Tuning a minibinder against a Wolinella succinogenes esterase

The target was an esterase from Wolinella succinogenes, possibly one domain of the full protein. Its binding site was formed largely by loops, with neighbouring helices and strands, and mixed hydrophobic side chains with polar groups and exposed backbone. The binder was a 64-residue protein with three helices.

Target sequence: MHFLYIHGFASSGESHKAKALKAGLAPYEVMTPTLSYVPSLAFQTLRQLVDESLAQKEELTLIGASLGGYYATQLSWLYNLKAILINPAITPYETLKLAIGEIINYSTKERFLWTHAHLEELKTLYTPHPDESKLLLLLQKGDELLNYLDALKRFPKAKNIIEEGGNHQFQGIERHIEMILHFAKGEDA

Starting binder sequence: MSPEELLERAVAVVQSMYRDGELSPEEAEAYLEYLERIEKKYRNKKITGKELYKKLIILLFALQ

Backbone model:
Amino acid sequence: MHFLYIHGFASSGESHKAKALKAGLAPYEVMTPTLSYVPSLAFQTLRQLVDESLAQKEELTLIGASLGGYYATQLSWLYNLKAILINPAITPYETLKLAIGEIINYSTKERFLWTHAHLEELKTLYTPHPDESKLLLLLQKGDELLNYLDALKRFPKAKNIIEEGGNHQFQGIERHIEMILHFAKGEDA
Amino acid sequence: MSPEELLERAVAVVQSMYRDGELSPEEAEAYLEYLERIEKKYRNKKITGKELYKKLIILLFALQ
Repeated sequence: MHFLYIHGFASSGESHKAKALKAGLAPYEVMTPTLSYVPSLAFQTLRQLVDESLAQKEELTLIGASLGGYYATQLSWLYNLKAILINPAITPYETLKLAIGEIINYSTKERFLWTHAHLEELKTLYTPHPDESKLLLLLQKGDELLNYLDALKRFPKAKNIIEEGGNHQFQGIERHIEMILHFAKGEDA
Repeated sequence: MSPEELLERAVAVVQSMYRDGELSPEEAEAYLEYLERIEKKYRNKKITGKELYKKLIILLFALQ
């Protein structure tokens, strides 16, 4: 079993969440790439990593946080893979309109310009009919940036864990390592 | 939520992540220094409340 962690907007593969997943899921390999801010390039990188893993006959599960959950949903559909979605973005082409302009990625120190063309790229990656049986939602009600109810509306048939309180950062991902493993291995709840 | 309320929340989130061991002392200090800089710019009218709000939302998205 291998895992691919997909970070969110303006974040990186070096975040605490990426490190916590690597440590908690050991000895299983967790890939934590740092992605381009350009959605088409980010998604192309992800497809190359998935293609390589499947070509080596590796069993792969996706883990996506926020915007990374949006990418994970599309990959899950395209490759018939399980995905864990942590406080996922549902309509990032709407919610990230406010980010249009110059952005600083504090993890990578990269400065970049976020544009309407990038929002259009995100629209092309929308998954109209995902296989919700492949999805596990990890949600915190206290997410001040993305309403957890939007995720429940988007994926009404997906398995979920909903915690009281919390925040968009999903502090304490370590609490869910055992459930992530259980879901990835295909064991029924 | 006003820009001022969101600023207080962003500070609280950084401090909470530090207390939980999810940020190093160096990371937490860097984020708090940044928050102080944009607060000062806002107070000195170098940026608007809308610009402050945008910077805070982006920070909160990036902290994951």

All structures and outcomes here came from computational prediction, not from measurement.

The first variant changed Leu60 to Thr in the binder's third helix. The leucine had rested against target Leu145 while its backbone hydrogen-bonded to Gln169. The variant was a far poorer predicted binder than the start. Threonine kept both contacts and also touched Glu144, but binder Ser16 lost a backbone hydrogen bond to target Gln171. A short, polar, beta-branched side chain probably suited both the helix and its hydrophobic neighbour less well.

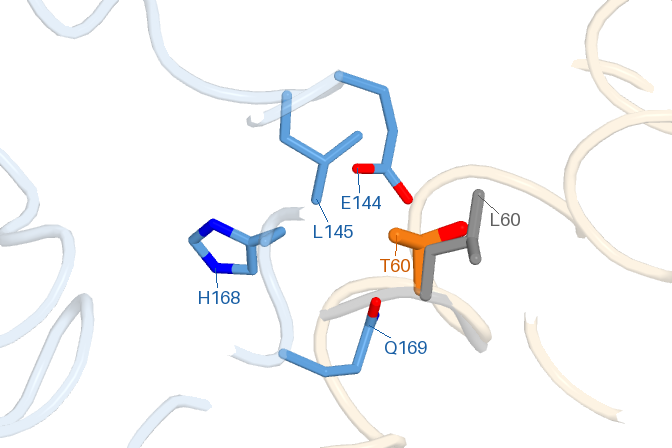
Binder Leu60 to Thr near target Glu144, Leu145 and Gln169, with the old side chain gray, the new one orange and target residues blue. These views use one predicted model apiece and draw its polar contacts as dashes; only those that persist from model to model count as bonds in the text.

Next came Met17 to Asn, Glu22 to Lys and Ile58 to Thr. Met17, in the first helix, had lain against target Gln169 and Gln171, and Ile58 against Ala99 and Ile103. Glu22, in a loop, had touched target His16 and Gln171 and hydrogen-bonded to the Gly172 backbone, close to the like-charged Glu174. Predicted binding fell sharply. Asn17 hydrogen-bonded to Gln169, Lys22 held only His16, and Thr58 hardly reached the target. Lost hydrophobic packing was a plausible cause, though no replacement could be singled out.

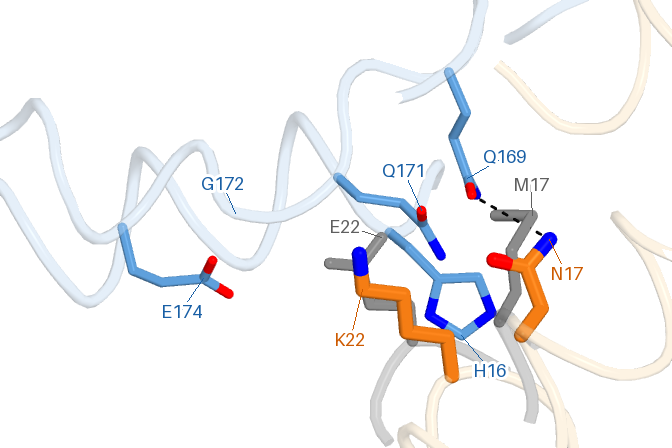
Binder Glu22 to Lys and Met17 to Asn, with target His16, Gln169, Gln171 and Glu174.

Another variant combined Ser16 to Leu, Glu22 to Ser and Leu60 to Val. Ser16 had bonded to target Gln171 through both backbone and side chain, while Glu22 lay by His16 and Leu60 by Leu145. This too was a much poorer predicted binder. Leu16 merely leaned on Gln171, Ser22 contacted only His16, and Val60 sat much as threonine had. The missing Gln171 bonds or the shorter residue at 60 may have been responsible.

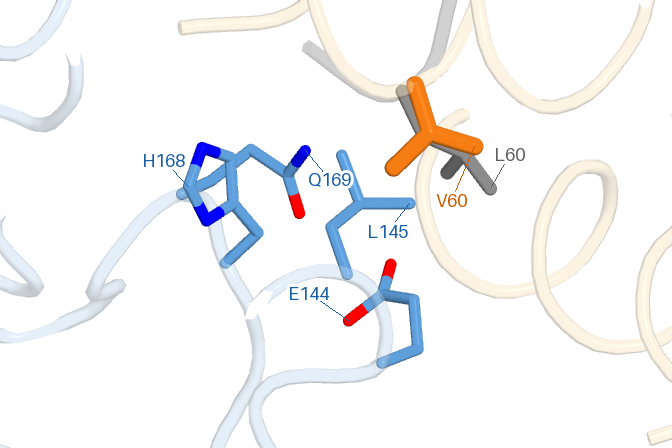
Binder Leu60 to Val beside target Glu144, Leu145 and Gln169.

Leu60 to Val was then joined by Glu22 to Asp and Phe61 to Leu. The phenylalanine had nestled among target Leu96, Leu145, Leu146 and His168. The result was a far poorer predicted binder. Leu61 touched only Phe9 and Leu145, and Asp22 only His16. Leucine may have underfilled the ring's pocket, but the change at 60 confounded that reading.

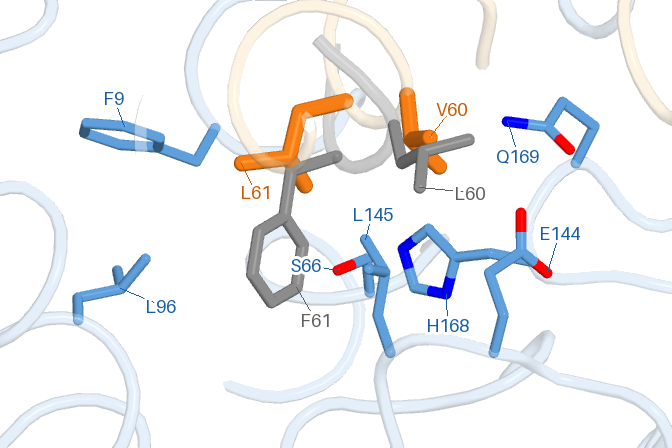
Binder Phe61 to Leu and Leu60 to Val among target Phe9, Leu96, Leu145 and His168.

At the binder's C-terminus, Gln64 to His replaced a residue that hydrogen-bonded to target His168 and, through its backbone, to Ser11. Predicted binding was essentially unchanged, and the start remained the best design so far. Histidine gave up those bonds and settled against His7, Gly8, Ser11 and Gln169, apparently an even trade.

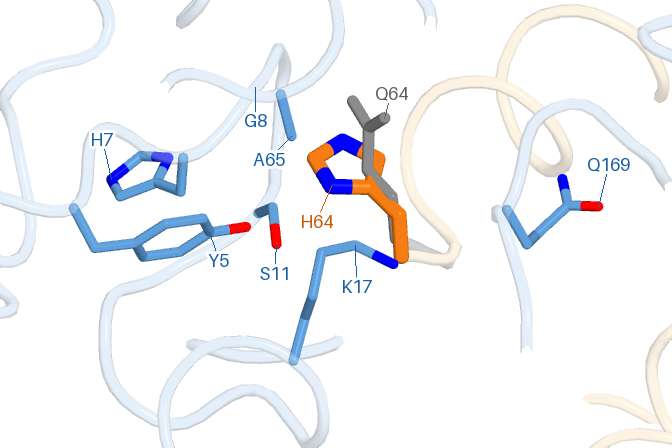
Binder Gln64 to His near target His7, Gly8, Ser11 and Gln169.

Met17 to Ala, tried alone, shortened the side chain lying across target Gln169 and Gln171. It gave a poorer predicted binder. Alanine scarcely reached either glutamine, and binder Val13 and Leu60 also lost contact with Gln169. Methionine's length probably helped seat the binder on this loop.

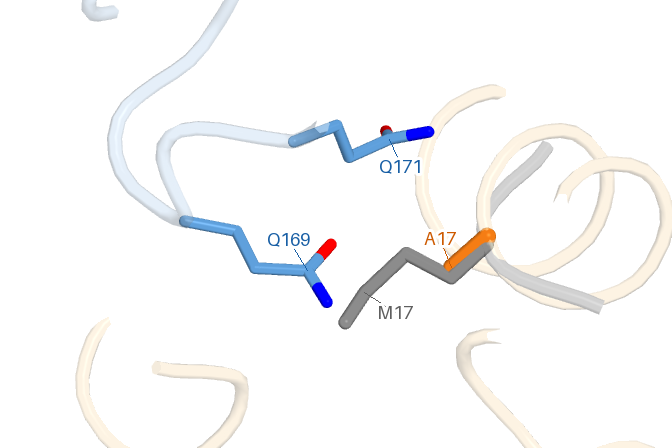
Binder Met17 to Ala facing target Gln169 and Gln171.

The following variant carried Arg9 to Gln, Glu22 to Gly and Leu59 to Val. Arg9 had formed a salt bridge with target Glu144 and a hydrogen bond to the Gly142 backbone. Glu22 had touched His16 and Gln171, whereas Leu59 only grazed Tyr106. A poorer predicted binder resulted. Gln9 still touched Glu144 but made neither polar interaction, Gly22 only brushed His16, and Val59 stayed peripheral. The lost salt bridge was a reasonable suspect, though it was not tested alone.

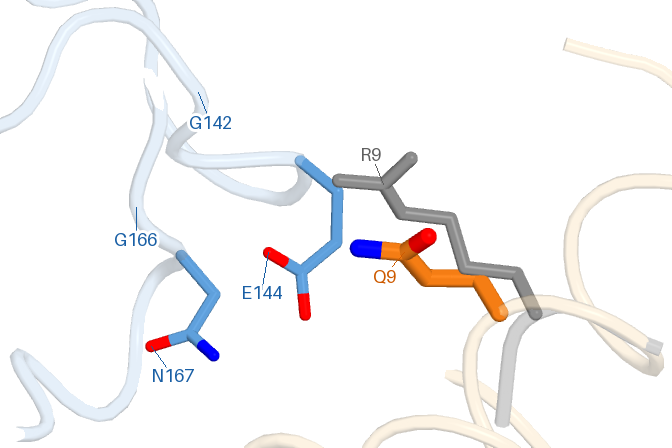
Binder Arg9 to Gln near target Gly142 and Glu144.

Gln64 to Ala trimmed the terminal side chain that had bonded to target His168. This was a better predicted binder and became the best design so far. Alanine kept the backbone bond to Ser11 and rested against His168. Since histidine had brought no gain, a small residue perhaps fitted this spot more easily than a larger polar one.

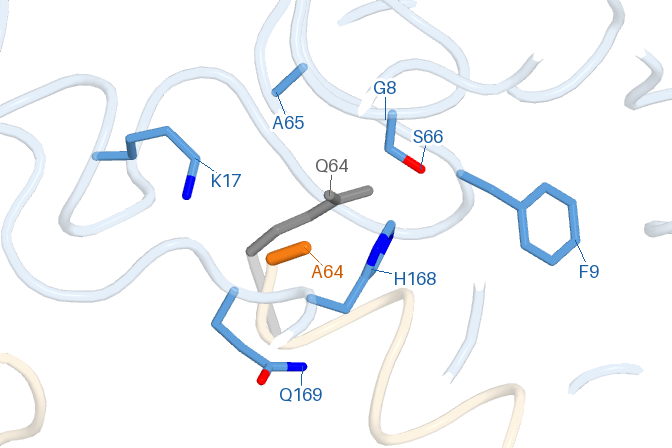
Binder Gln64 to Ala with target Gly8, Phe9, His168 and Gln169.

Lys54 to Arg, Phe61 to Tyr and Ala62 to Glu were added to that design, all in the third helix. Lys54 had touched target Leu98 and Ala99 and bonded to the Ile100 backbone. Phe61 had lain among Leu96, Leu145 and His168, and Ala62 against Ala10. Predicted binding improved again, and all three replacements were carried forward. Arg54 bonded to the target backbone from Ala99 to Glu102, Tyr61 kept the ring's contacts and added Phe9, and Glu62 bonded to the backbone of Tyr106 and Ser107 and to the Ser107 side chain. Arginine suits exposed carbonyls, and glutamate suits amide and hydroxyl donors, so the added bonds probably helped, but the credit could not be divided.

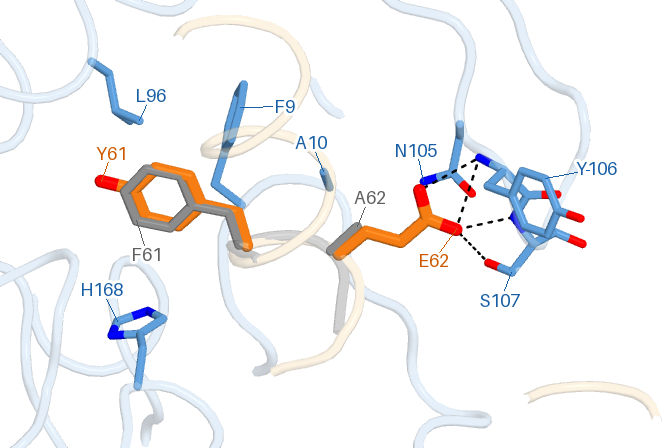
Binder Phe61 to Tyr and Ala62 to Glu with target Phe9, Leu96, Tyr106, Ser107 and His168.

In the binder's second helix, Tyr34 to His altered a ring that leaned on target Tyr106. The variant was neither a better nor a poorer predicted binder. Histidine kept the contact, suggesting that a smaller ring sufficed.

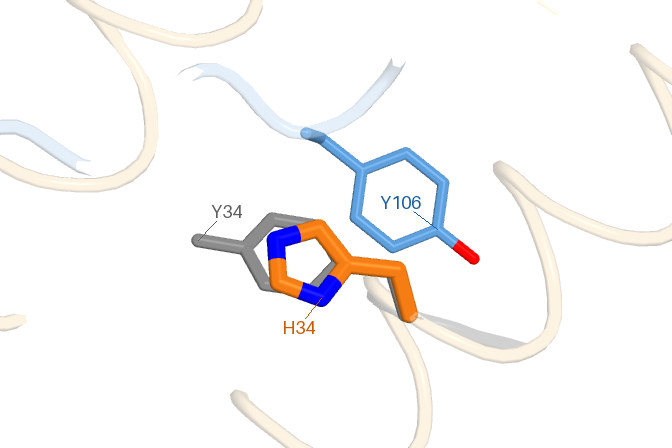
Binder Tyr34 to His beside target Tyr106.

Glu22 to Tyr removed the binder's negative charge near target Glu174, at a position also contacting His16, Gln171 and Gly172. Predicted binding held level. Tyrosine stayed against His16 and Gln171 and bonded to Glu174 instead of Gly172. Relieving the apparent repulsion brought no net benefit.

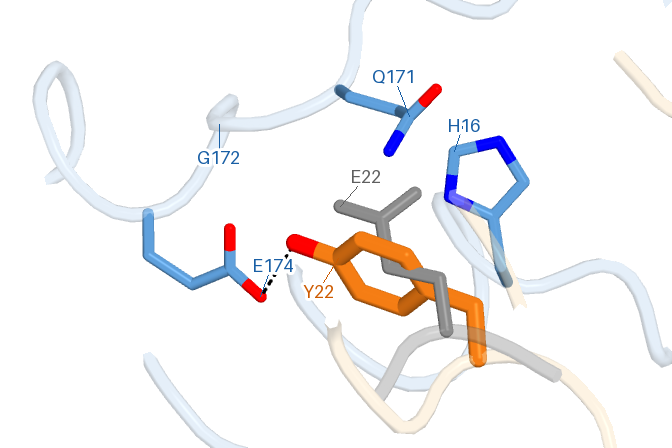
Binder Glu22 to Tyr with target His16, Gln171, Gly172 and Glu174.

Ala30 to Ser changed a second-helix residue that touched target Tyr106 and bonded to it through the backbone. The two designs were comparable predicted binders. Serine exchanged the packing for an extra hydrogen bond, which perhaps offered little advantage over bonding to water.

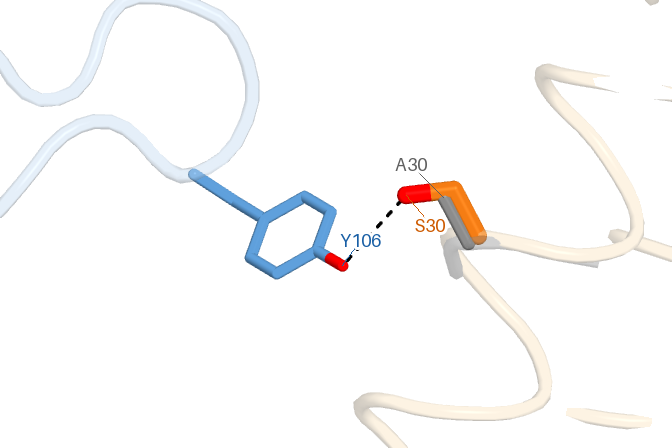
Binder Ala30 to Ser beside target Tyr106.

Ala30 to Ser and Tyr34 to His, both facing target Tyr106, were then combined with Leu59 to Val, which had no stable target contact. Again the prediction hardly moved. Ser30 and His34 both engaged Tyr106 and Val59 stayed clear, so these positions seemed tolerant of conservative changes.

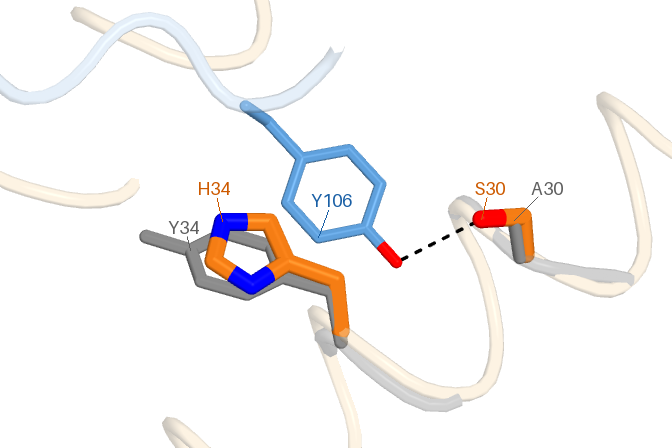
Binder Ala30 to Ser and Tyr34 to His around target Tyr106.

Arg9 to Ser, Arg54 to Asn and Ile58 to Met came next. Arg9 had held target Glu144 and the backbone of Gly142 and Gly166, Arg54 the stretch from Ala99 to Glu102, and Ile58 the side chains of Ala99 and Ile103. The variant was a far poorer predicted binder. Met58 kept its packing and added Phe9, but Ser9 lost the target and Asn54 only skimmed Leu98. Losing both arginine networks was the likeliest explanation, though their shares were unknown.

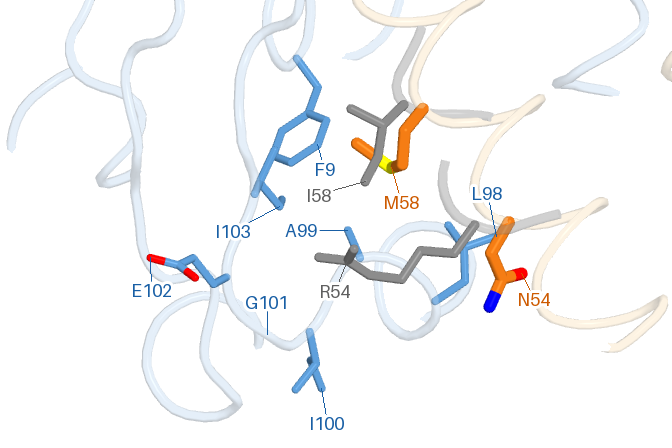
Binder Arg54 to Asn and Ile58 to Met along target Leu98 to Ile103, with Phe9.

A further variant made Gly21 to Ser, Glu22 to Thr and Ile57 to Val. Gly21 had just brushed target His16, Glu22 had contacted His16, Gln171 and Gly172, and Ile57 had rested on Leu98 and Leu145. It was an equivalent predicted binder and was not kept. Ser21 made no lasting contact, Thr22 retained only His16, and Val57 reached both leucines. Glutamate at 22 thus appeared dispensable, which cast doubt on its part in the earlier losses.

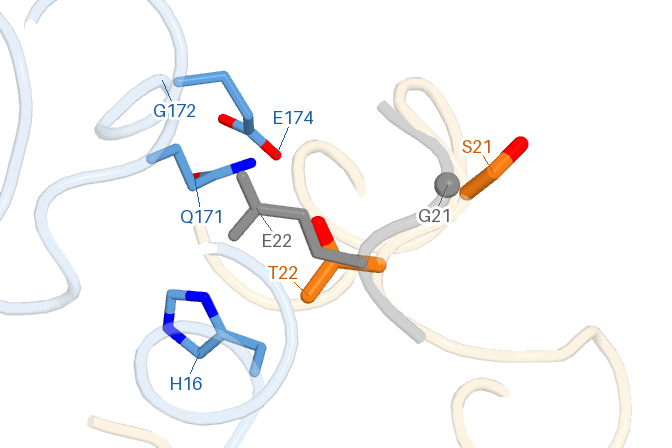
Binder Glu22 to Thr and Gly21 to Ser near target His16, Gln171 and Gly172.

Tyr31 to Trp enlarged another binder ring lying against target Tyr106. Predicted binding stayed about the same. Tryptophan touched the same residue, and its extra surface apparently found no new partner.

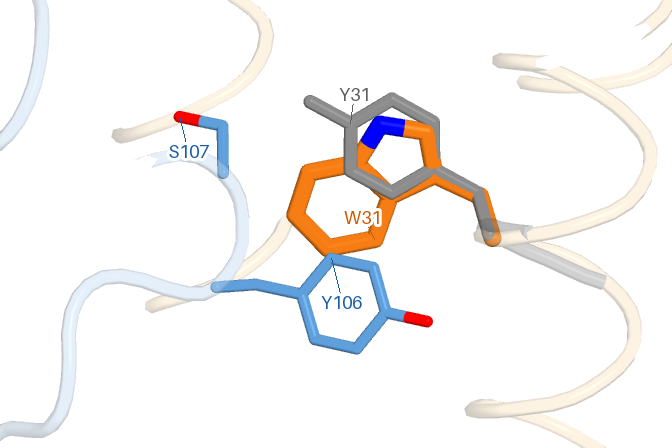
Binder Tyr31 to Trp near target Tyr106 and Ser107.

The best design overall carried Lys54 to Arg, Phe61 to Tyr, Ala62 to Glu and Gln64 to Ala. It was a better predicted binder than the start, with a confidently modelled interface.

Final binder sequence: MSPEELLERAVAVVQSMYRDGELSPEEAEAYLEYLERIEKKYRNKKITGKELYRKLIILLYELA

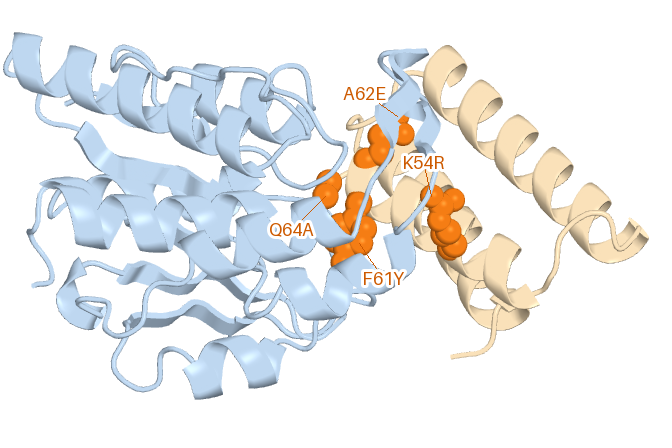
The final complex, with the target pale blue, the binder pale orange and side chains that differ from the start as orange spheres.

The predictions favored a binder anchored by its third helix, with leucine at 60 against target Leu145 and a small residue at 64 beside His168. As a set, they also favored arginine at 54 along the Ala99 to Glu102 backbone, tyrosine at 61 near Phe9 and Leu96, and glutamate at 62 by Ser107. In the first helix, they favored methionine's reach at 17 over Gln169 and Gln171. Evidence from combined replacements also supported keeping Arg9 opposite target Glu144, Ser16 bonded to Gln171 and a large hydrophobic residue at 58. Binder positions 21, 22, 30, 31, 34, 57 and 59 accepted some changes without predicted gain. The changes to avoid were short, beta-branched residues at 60, small ones at 17 and, less certainly, loss of either arginine or the ring at 61.